# Mutating a minibinder against a *Papilio polytes* chemosensory protein

The target, a chemosensory protein from *Papilio polytes*: MKCILLLPILMAVVAAETYSTENDNLDIEAVVRDLPTLISFLDCFNDKKPCDEVQADFKNDMPEAFENACAKCTAAQKHIFKRFLEECEKKAPEDLKALKKKYDPDSKHYAKLVAAISKS

The starting design, a 92-residue minibinder: QTLLEELEKRKEEIESAEDYFPEEPSEEVEINGKIYDFEVNVYVYSEDGKVKVYYIRLLVNGKLIADAVSTSLEEALEEIEKAKEEFIKENQ

Predicted starting complex, target first:
Amino acid sequence: MKCILLLPILMAVVAAETYSTENDNLDIEAVVRDLPTLISFLDCFNDKKPCDEVQADFKNDMPEAFENACAKCTAAQKHIFKRFLEECEKKAPEDLKALKKKYDPDSKHYAKLVAAISKS
Amino acid sequence: QTLLEELEKRKEEIESAEDYFPEEPSEEVEINGKIYDFEVNVYVYSEDGKVKVYYIRLLVNGKLIADAVSTSLEEALEEIEKAKEEFIKENQ
Repeated sequence: MKCILLLPILMAVVAAETYSTENDNLDIEAVVRDLPTLISFLDCFNDKKPCDEVQADFKNDMPEAFENACAKCTAAQKHIFKRFLEECEKKAPEDLKALKKKYDPDSKHYAKLVAAISKS
Repeated sequence: QTLLEELEKRKEEIESAEDYFPEEPSEEVEINGKIYDFEVNVYVYSEDGKVKVYYIRLLVNGKLIADAVSTSLEEALEEIEKAKEEFIKENQ
């Protein structure tokens, strides 16, 4: 006589998973206003120097955020990313080119990412 | 030296630029039998169209070693030269 093991179906409520919100309060305008500070973030993301804690937090999410057009970003994170990319294009286009080469080497994701965060 | 000599030749060009983006001159430097790739980046920007600021960086083998910010290009280049000399001395 075989006992049928009826495992309870644990219906995990799939909450919208987001990245850590610890740094959602970053003053992005202070970052992008000061060129050395903006370049410091780019240097971290491009592996030119060690990251500080805030920079590392954002860097950890970058590969997936590029691939999925920031689908797991909070509203604050989308706004931070939008402002960051806009100002990089204006003030540090060669560093932005290096960023795209690292995180979107096939040029398949950047346009979708920008579109997804453009209203944030 | 060749790297910083190249920047000195372009000093007037850099100082006349309003939105000059980095020129990335580089050189290979042999120190104690090892080859290092030295690169200098120069950024030029202004705060609200007022005061022109120079941000100069020294990278070695793709890693940031030193940087300098100044309203004087000459002062920033002197800081980078000092950092280059210190790196060379430390790796003898």

The target site has a helical hydrophobic patch (L35, P36 and I39) flanked by two acids, D43 and D95. A loop carrying D47, K48 and K49 borders it, as does the stretch from K90 to E94.

The starting binder meets this surface with its β-sheet. Its Y43, Y45 and Y55 cover the patch, R57 pairs with both acids, and L59, K63 and L64 lie along the target's K48 loop.

All structures and outcomes here come from computational prediction, and real binding may differ. Each mutant is built on, and compared with, the best design so far, called the template.

## 1. F21→L + R57→Q + L64→Q

F21→L + R57→Q + L64→Q gives a far poorer predicted binder, with no reliable placement on the target. In the template, R57 lies against target I39 and forms salt bridges with D43 and D95, L64 shares a backbone hydrogen bond with target K48, and F21 has no stable contact. Neutral glutamine cannot replace the salt bridges, which is a plausible cause, though three simultaneous mutations leave it unproven.

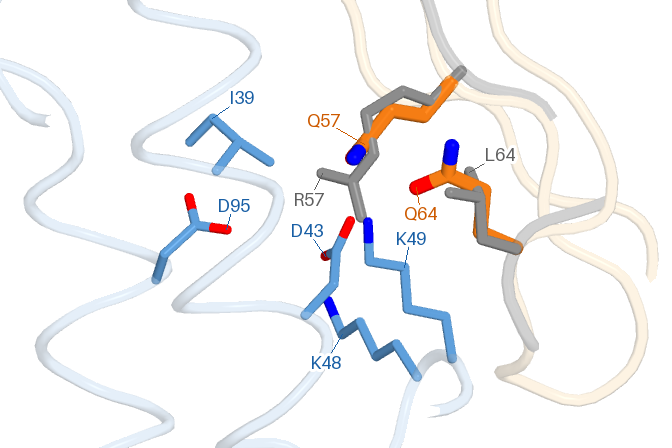
R57→Q and L64→Q overlaid on the template's pose, with old side chains in gray, new ones in orange, and target I39, D43, K48, K49 and D95 in blue. Throughout, dashed lines are the polar contacts of just the one model drawn; some don't hold up in repeat predictions, and the text doesn't count them.

## 2. K63→Y

K63→Y is superior by the score and becomes the template. On strand 4, the lysine hydrogen-bonds to the backbone of target D47 and rests against K48, whereas tyrosine only grazes both. Lighter contact does not explain the gain, although removing a positive charge beside target K48 may help.

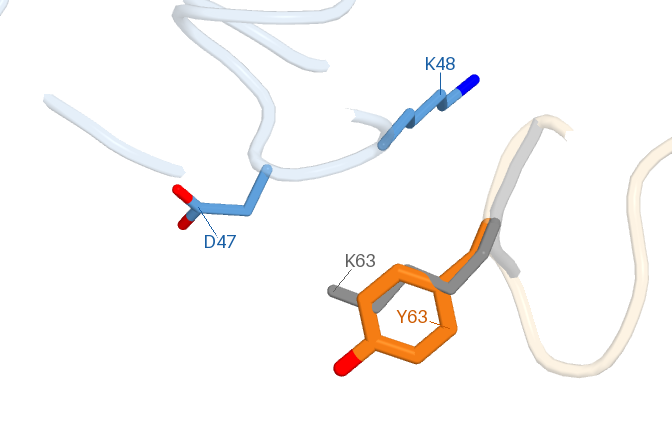
K63→Y beside target D47 and K48.

## 3. Y20→N + E24→K + Y43→N

With Y20→N + E24→K + Y43→N, the design is a better predicted binder, and all three mutations carry forward. On strand 2, Y43 touches target L35 and I39 and hydrogen-bonds to D95, while the smaller asparagine keeps only I39. In the binder's loop, N20 retains the contact with target P93, and K24 newly brushes the oppositely charged E94.

The neighbors adjust too. Binder P22 settles against target E94, and R57 gains packing on D43 and regains a D95 salt bridge absent from the preceding template. Binder Y45 leaves target P36. Less bulk at position 43 may let the sheet seat differently, but this mutant cannot apportion the credit.

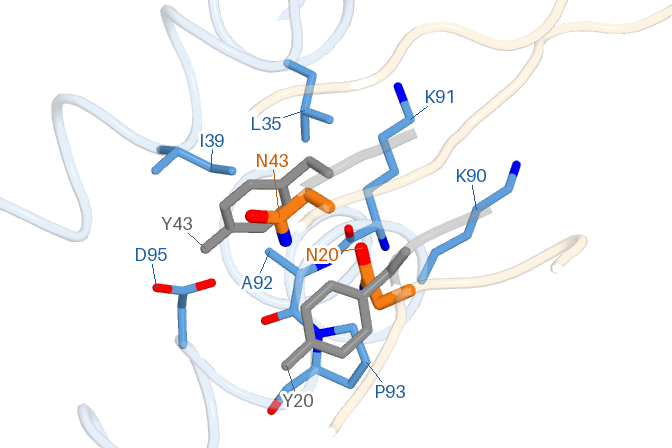
Y43→N and Y20→N with target L35, I39, P93 and D95.

## 4. N43→M + E47→F + L59→N

N43→M + E47→F + L59→N is far inferior by the score, and no dependable complex emerges. In the template, N43 contacts target I39, L59 on strand 3 leans on target K48, and the binder's E47 has no steady partner. A longer side chain at 43 could crowd the site, or a polar one at 59 could fit lysine's hydrocarbon stem less well.

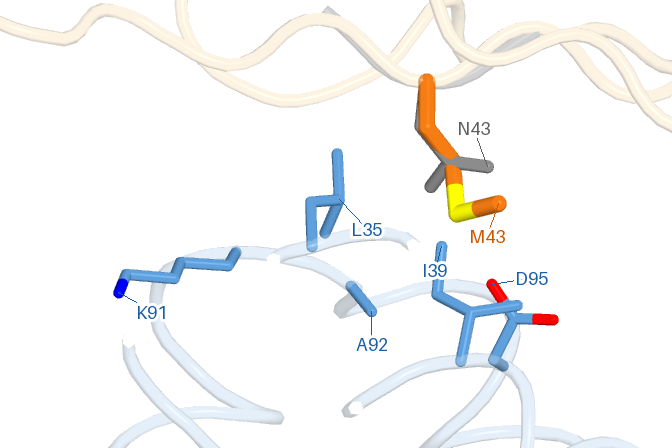
N43→M overlaid on the template's pose, near target L35, I39, K91 and D95.

## 5. R57→Q + L59→M + Y63→R

A much poorer predicted binder results from R57→Q + L59→M + Y63→R, and its position on the target is uncertain. It gives up the charge that pairs with target D43 and D95, replaces the leucine resting on K48, and puts a cation back beside that lysine. Any of these could contribute.

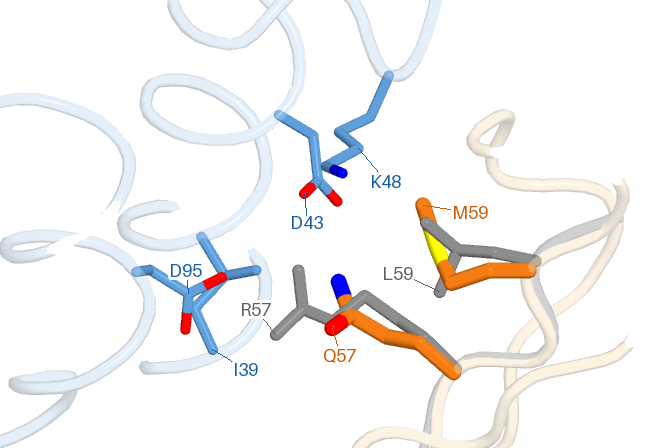
R57→Q and L59→M overlaid on the template's pose, with target I39, D43, K48 and D95.

## 6. R57→Q

R57→Q alone is far inferior by the score and leaves no convincing binding mode. This strand 3 arginine suits a mixed surface: its stem can lie on target I39 while its charged tip reaches D43 and D95. Glutamine is shorter and uncharged, so it probably cannot do both jobs. This mutation could be enough to account for mutants 1 and 5, leaving their other changes unjudged.

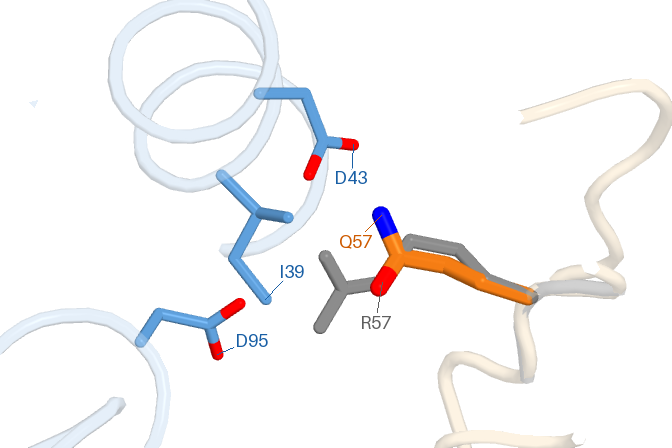
R57→Q overlaid on the template's pose, facing target I39, D43 and D95.

## 7. V44→N + D67→E

The pair V44→N + D67→E makes a far poorer predicted binder. Neither original residue holds a steady target contact. Afterwards N44 skims target L35, E67 still has no partner, and binder V69 loses its contact with target P36. These small changes hardly explain so large a drop. Valine favors β-strands much more than asparagine does, so strand 2 may be unsettled.

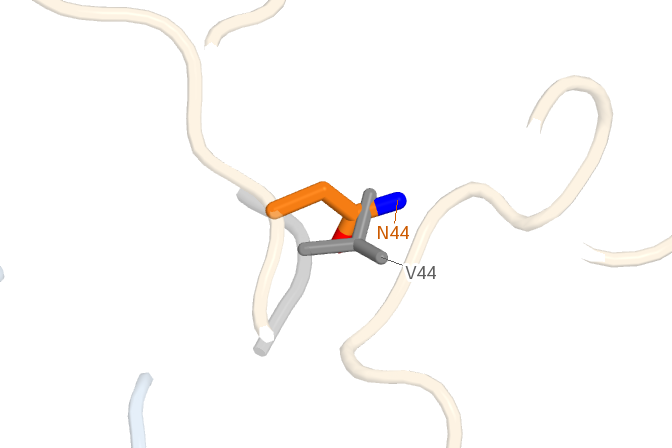
V44→N, with no target residue near enough to draw.

## 8. E47→N + R57→F + G62→N

By the score, E47→N + R57→F + G62→N is far inferior, and the complex cannot be modelled with confidence. Binder E47 and G62 are loop residues, of which only G62 lightly touches the target, at D47 and K48. Phenylalanine at 57 might cover target I39 but offers no charge to D43 or D95. That is a likely cost, although replacing glycine could also strain its loop.

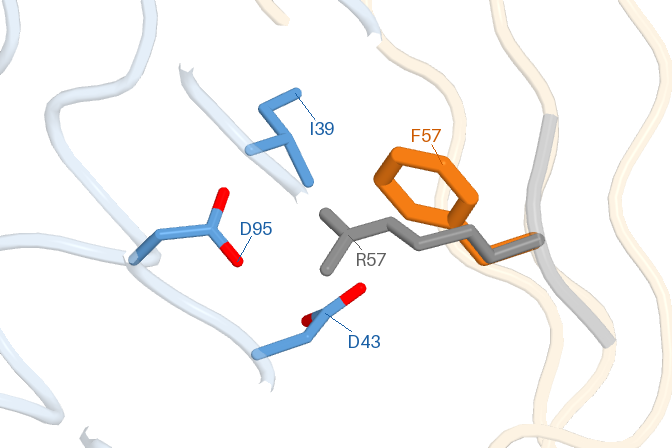
R57→F overlaid on the template's pose, near target I39, D43 and D95.

## 9. F21→Y + L64→V

F21→Y + L64→V is a better predicted binder and takes over as the template. Y21 makes a glancing contact with target E94, where phenylalanine has no steady one. V64 keeps the backbone hydrogen bond to target K48, and its packing shifts from K49 to K48. Valine's preference for strands may support this pairing, though neither mutation is tested alone.

Binder N43 also comes away from target I39. In this template it hydrogen-bonds to D95, and binder Y45 rests on target K91.

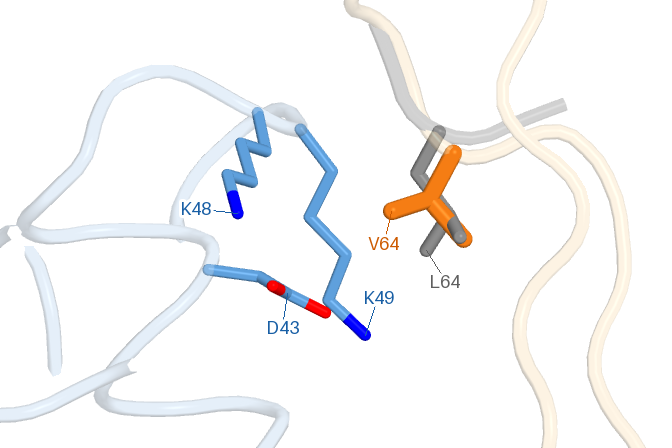
L64→V with target D43, K48 and K49.

## 10. V69→T

V69→T is about level by the score, so the template keeps valine. Both side chains sit against target P36 from strand 4. They are β-branched and similar in size, which suggests that shape matters here more than strict hydrophobicity.

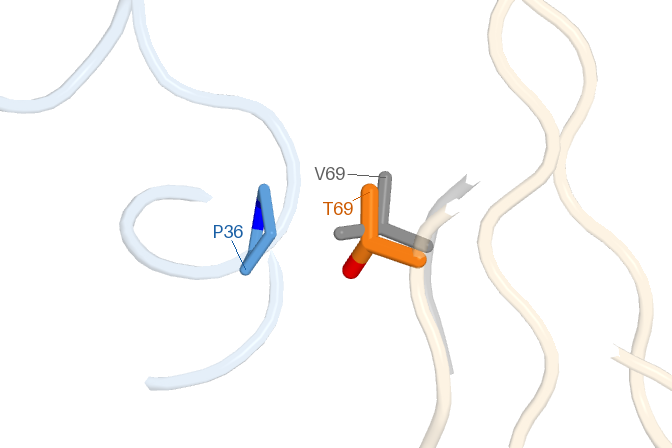
V69→T next to target P36.

## 11. N20→R

N20→R yields a poorer predicted binder. Arginine keeps the loop's contact with target P93 and adds a salt bridge to E94, so the contacts do not explain the decline. An exposed ion pair may bring too little to repay the cost of ordering a long, flexible side chain.

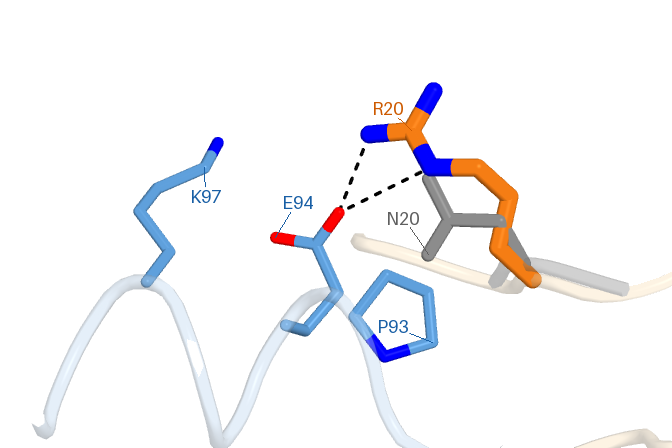
N20→R with target P93, E94 and K97.

## 12. Y45→G + Y55→D + R57→L

Combining Y45→G + Y55→D + R57→L leaves the design far inferior by the score, without a trustworthy docked arrangement. In the template, Y45 contacts target K91, Y55 on strand 3 spans L35, P36 and I39, and R57 bridges the two acids. The mutant strips away two aromatic rings and the positive charge, and presents a carboxylate to the hydrophobic patch. Each change looks unfavorable, but their effects cannot be separated.

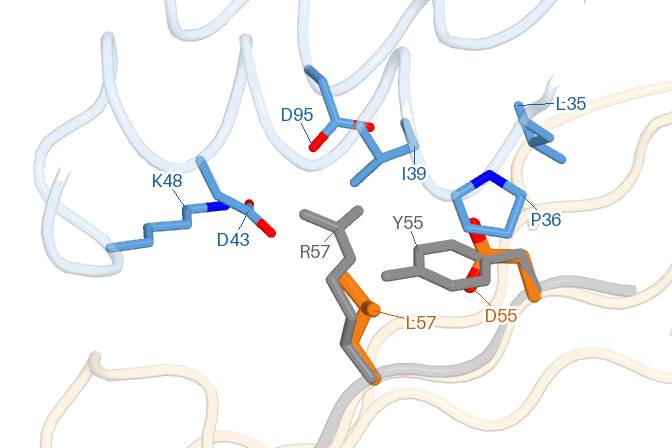
R57→L and Y55→D overlaid on the template's pose, with target L35, P36, I39, D43 and D95.

## 13. N20→D + P22→A

The N20→D + P22→A mutant is a poorer predicted binder. The template's loop lies on target P93 and E94, whereas D20 only grazes K90 and A22 has no lasting contact. Binder N43 also loses its hydrogen bond to target D95, Y45 moves from K91 to L35, and Y55 loses L35. Proline's rigidity may hold the loop in place, or the new acid may be unwelcome near target E94 and D95.

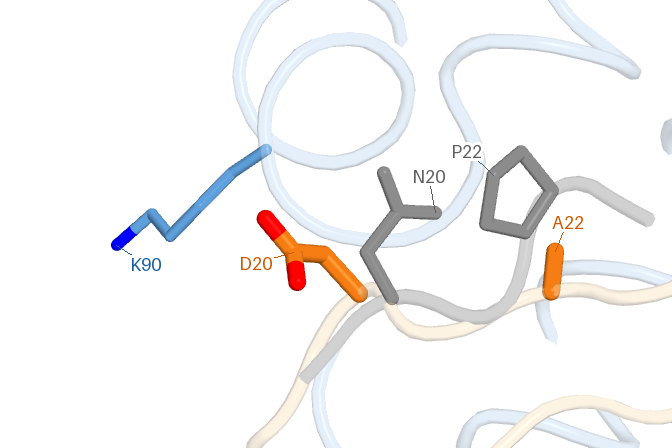
N20→D and P22→A with target K90, the template overlaid on the mutant's pose.

## 14. Y21→K + P22→Q + Y45→L

Y21→K + P22→Q + Y45→L comes out far inferior by the score. K21 loses tyrosine's light touch on target E94, while Q22 keeps the E94 contact and adds a hydrogen bond to D95. L45 reaches target L35 as well as K91. Meanwhile, binder N43 trades its D95 hydrogen bond for contact with I39. The contacts alone do not explain the size of the drop, but a looser loop or competition for D95 could contribute.

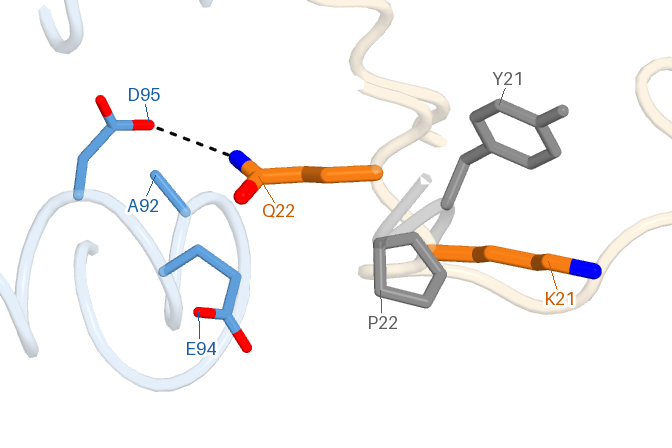
P22→Q and Y21→K with target A92, E94 and D95, the template overlaid on the mutant's pose.

## 15. Y45→F + Y55→R + V64→L

Y45→F + Y55→R + V64→L produces a much poorer predicted binder that cannot be placed reliably, even with R57 intact. F45 removes only a hydroxyl from the residue on target K91, and leucine at 64 supports the K48 backbone bond in earlier templates. Suspicion therefore falls on Y55→R, which swaps the ring covering target L35, P36 and I39 for a charged chain, though it is not tested alone.

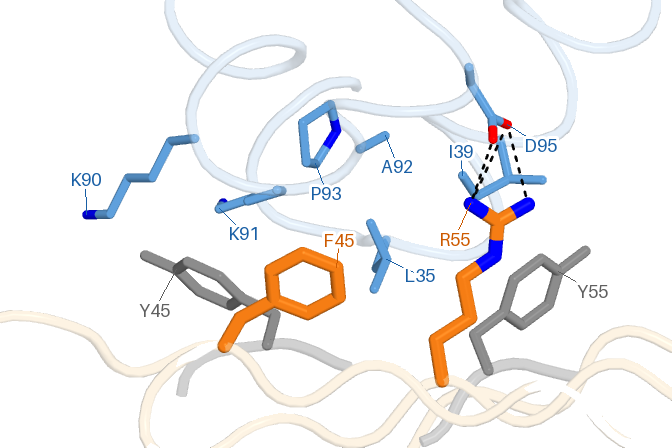
Y55→R and Y45→F with target L35, I39, K91 and D95.

## 16. N43→Y

Restoring the starting residue with N43→Y is far inferior by the score. Tyrosine keeps the hydrogen bond to target D95 and adds packing on L35, I39 and D95. Elsewhere, binder N20 gains a hydrogen bond to the backbone of target K91, Y45 meets L35, and Y63 meets K48.

In exchange, binder N20, P22 and Y45 lose their packing on target P93, E94 and K91, respectively. The large ring seems to fit locally while shifting the rest of the interface, which supports a role for Y43→N in mutant 3.

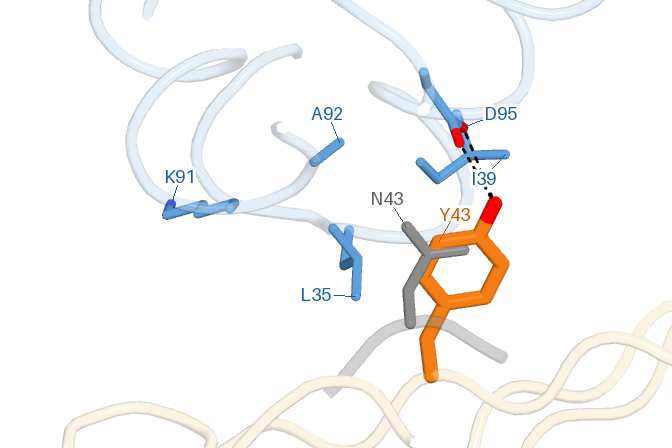
N43→Y among target L35, I39, K91, A92 and D95.

## 17. V69→W

With V69→W, the design is a far poorer predicted binder. Tryptophan keeps valine's contact with target P36 and extends to L35, so extra contact again brings no benefit. Since threonine is tolerated, the likely problem is bulk or the loss of β-branching.

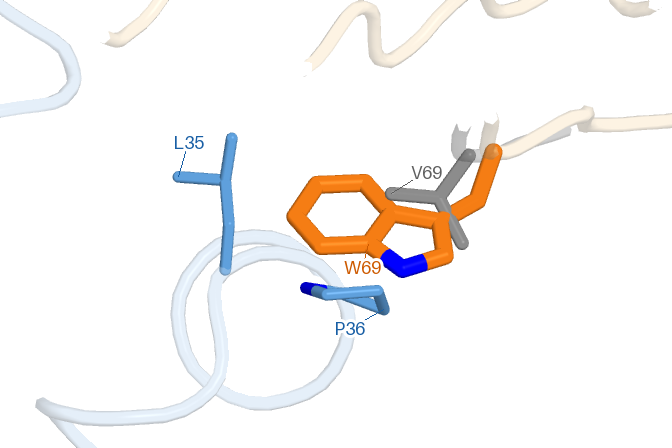
V69→W against target L35 and P36.

## 18. R57→L

On its own, R57→L is far inferior by the score, and no well-defined complex is predicted. Leucine could still cover target I39, and it removes a positive charge near K48, but it cannot form salt bridges with D43 and D95. Polar glutamine and hydrophobic leucine both fare badly alone, pointing to arginine's charge and reach as the important features.

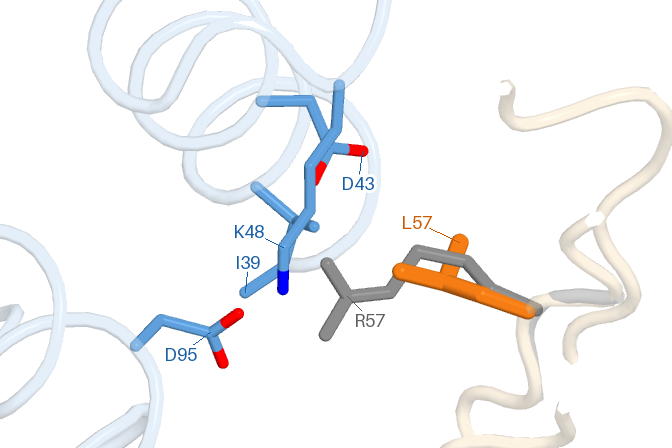
R57→L overlaid on the template's pose, with target I39, D43, K48 and D95.

## The final design and what the target favors

The best design is mutant 9, which carries Y20→N + F21→Y + E24→K + Y43→N + K63→Y + L64→V. It is a far better predicted binder than the start, and its interface is modelled with confidence.

Final sequence: QTLLEELEKRKEEIESAEDNYPEKPSEEVEINGKIYDFEVNVNVYSEDGKVKVYYIRLLVNGYVIADAVSTSLEEALEEIEKAKEEFIKENQ

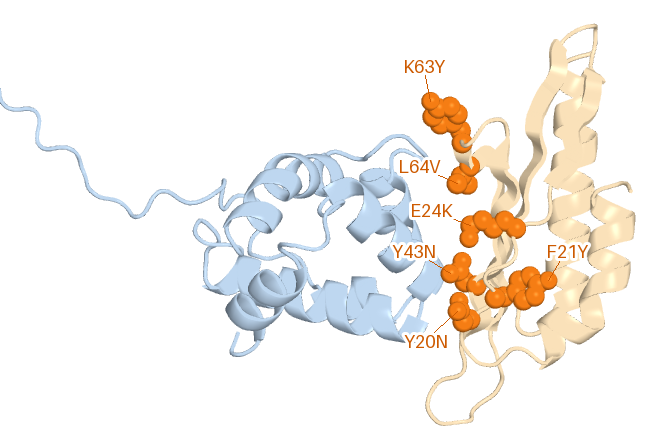
The final complex, with the target in pale blue, the binder in pale orange, and side chains that differ from the start as orange spheres.

The predictions most clearly favor arginine at binder position 57, lying across target I39 and pairing with D43 and D95. Next to it, they appear to favor an aromatic residue at 55 over target L35, P36 and I39, although that evidence comes only from combined mutations. Compact side chains suit the surrounding positions: asparagine at 43 to hydrogen-bond with target D95, and valine or threonine at 69 against P36.

At one edge, the favored design sets L59 and V64 against target K48, keeps the backbone hydrogen bond there, and has tyrosine rather than lysine at 63. At the other, binder N20, P22 and Y45 rest on target P93, E94 and K91.

The predictions argue against a neutral residue at 57, large aromatics at 43 or 69, and arginine at 20. Less certainly, they disfavor a charge at 55 and the loss of P22 or V44. An added contact or salt bridge is not enough reason to keep a mutation, since several mutants gain one and are still poorer predicted binders.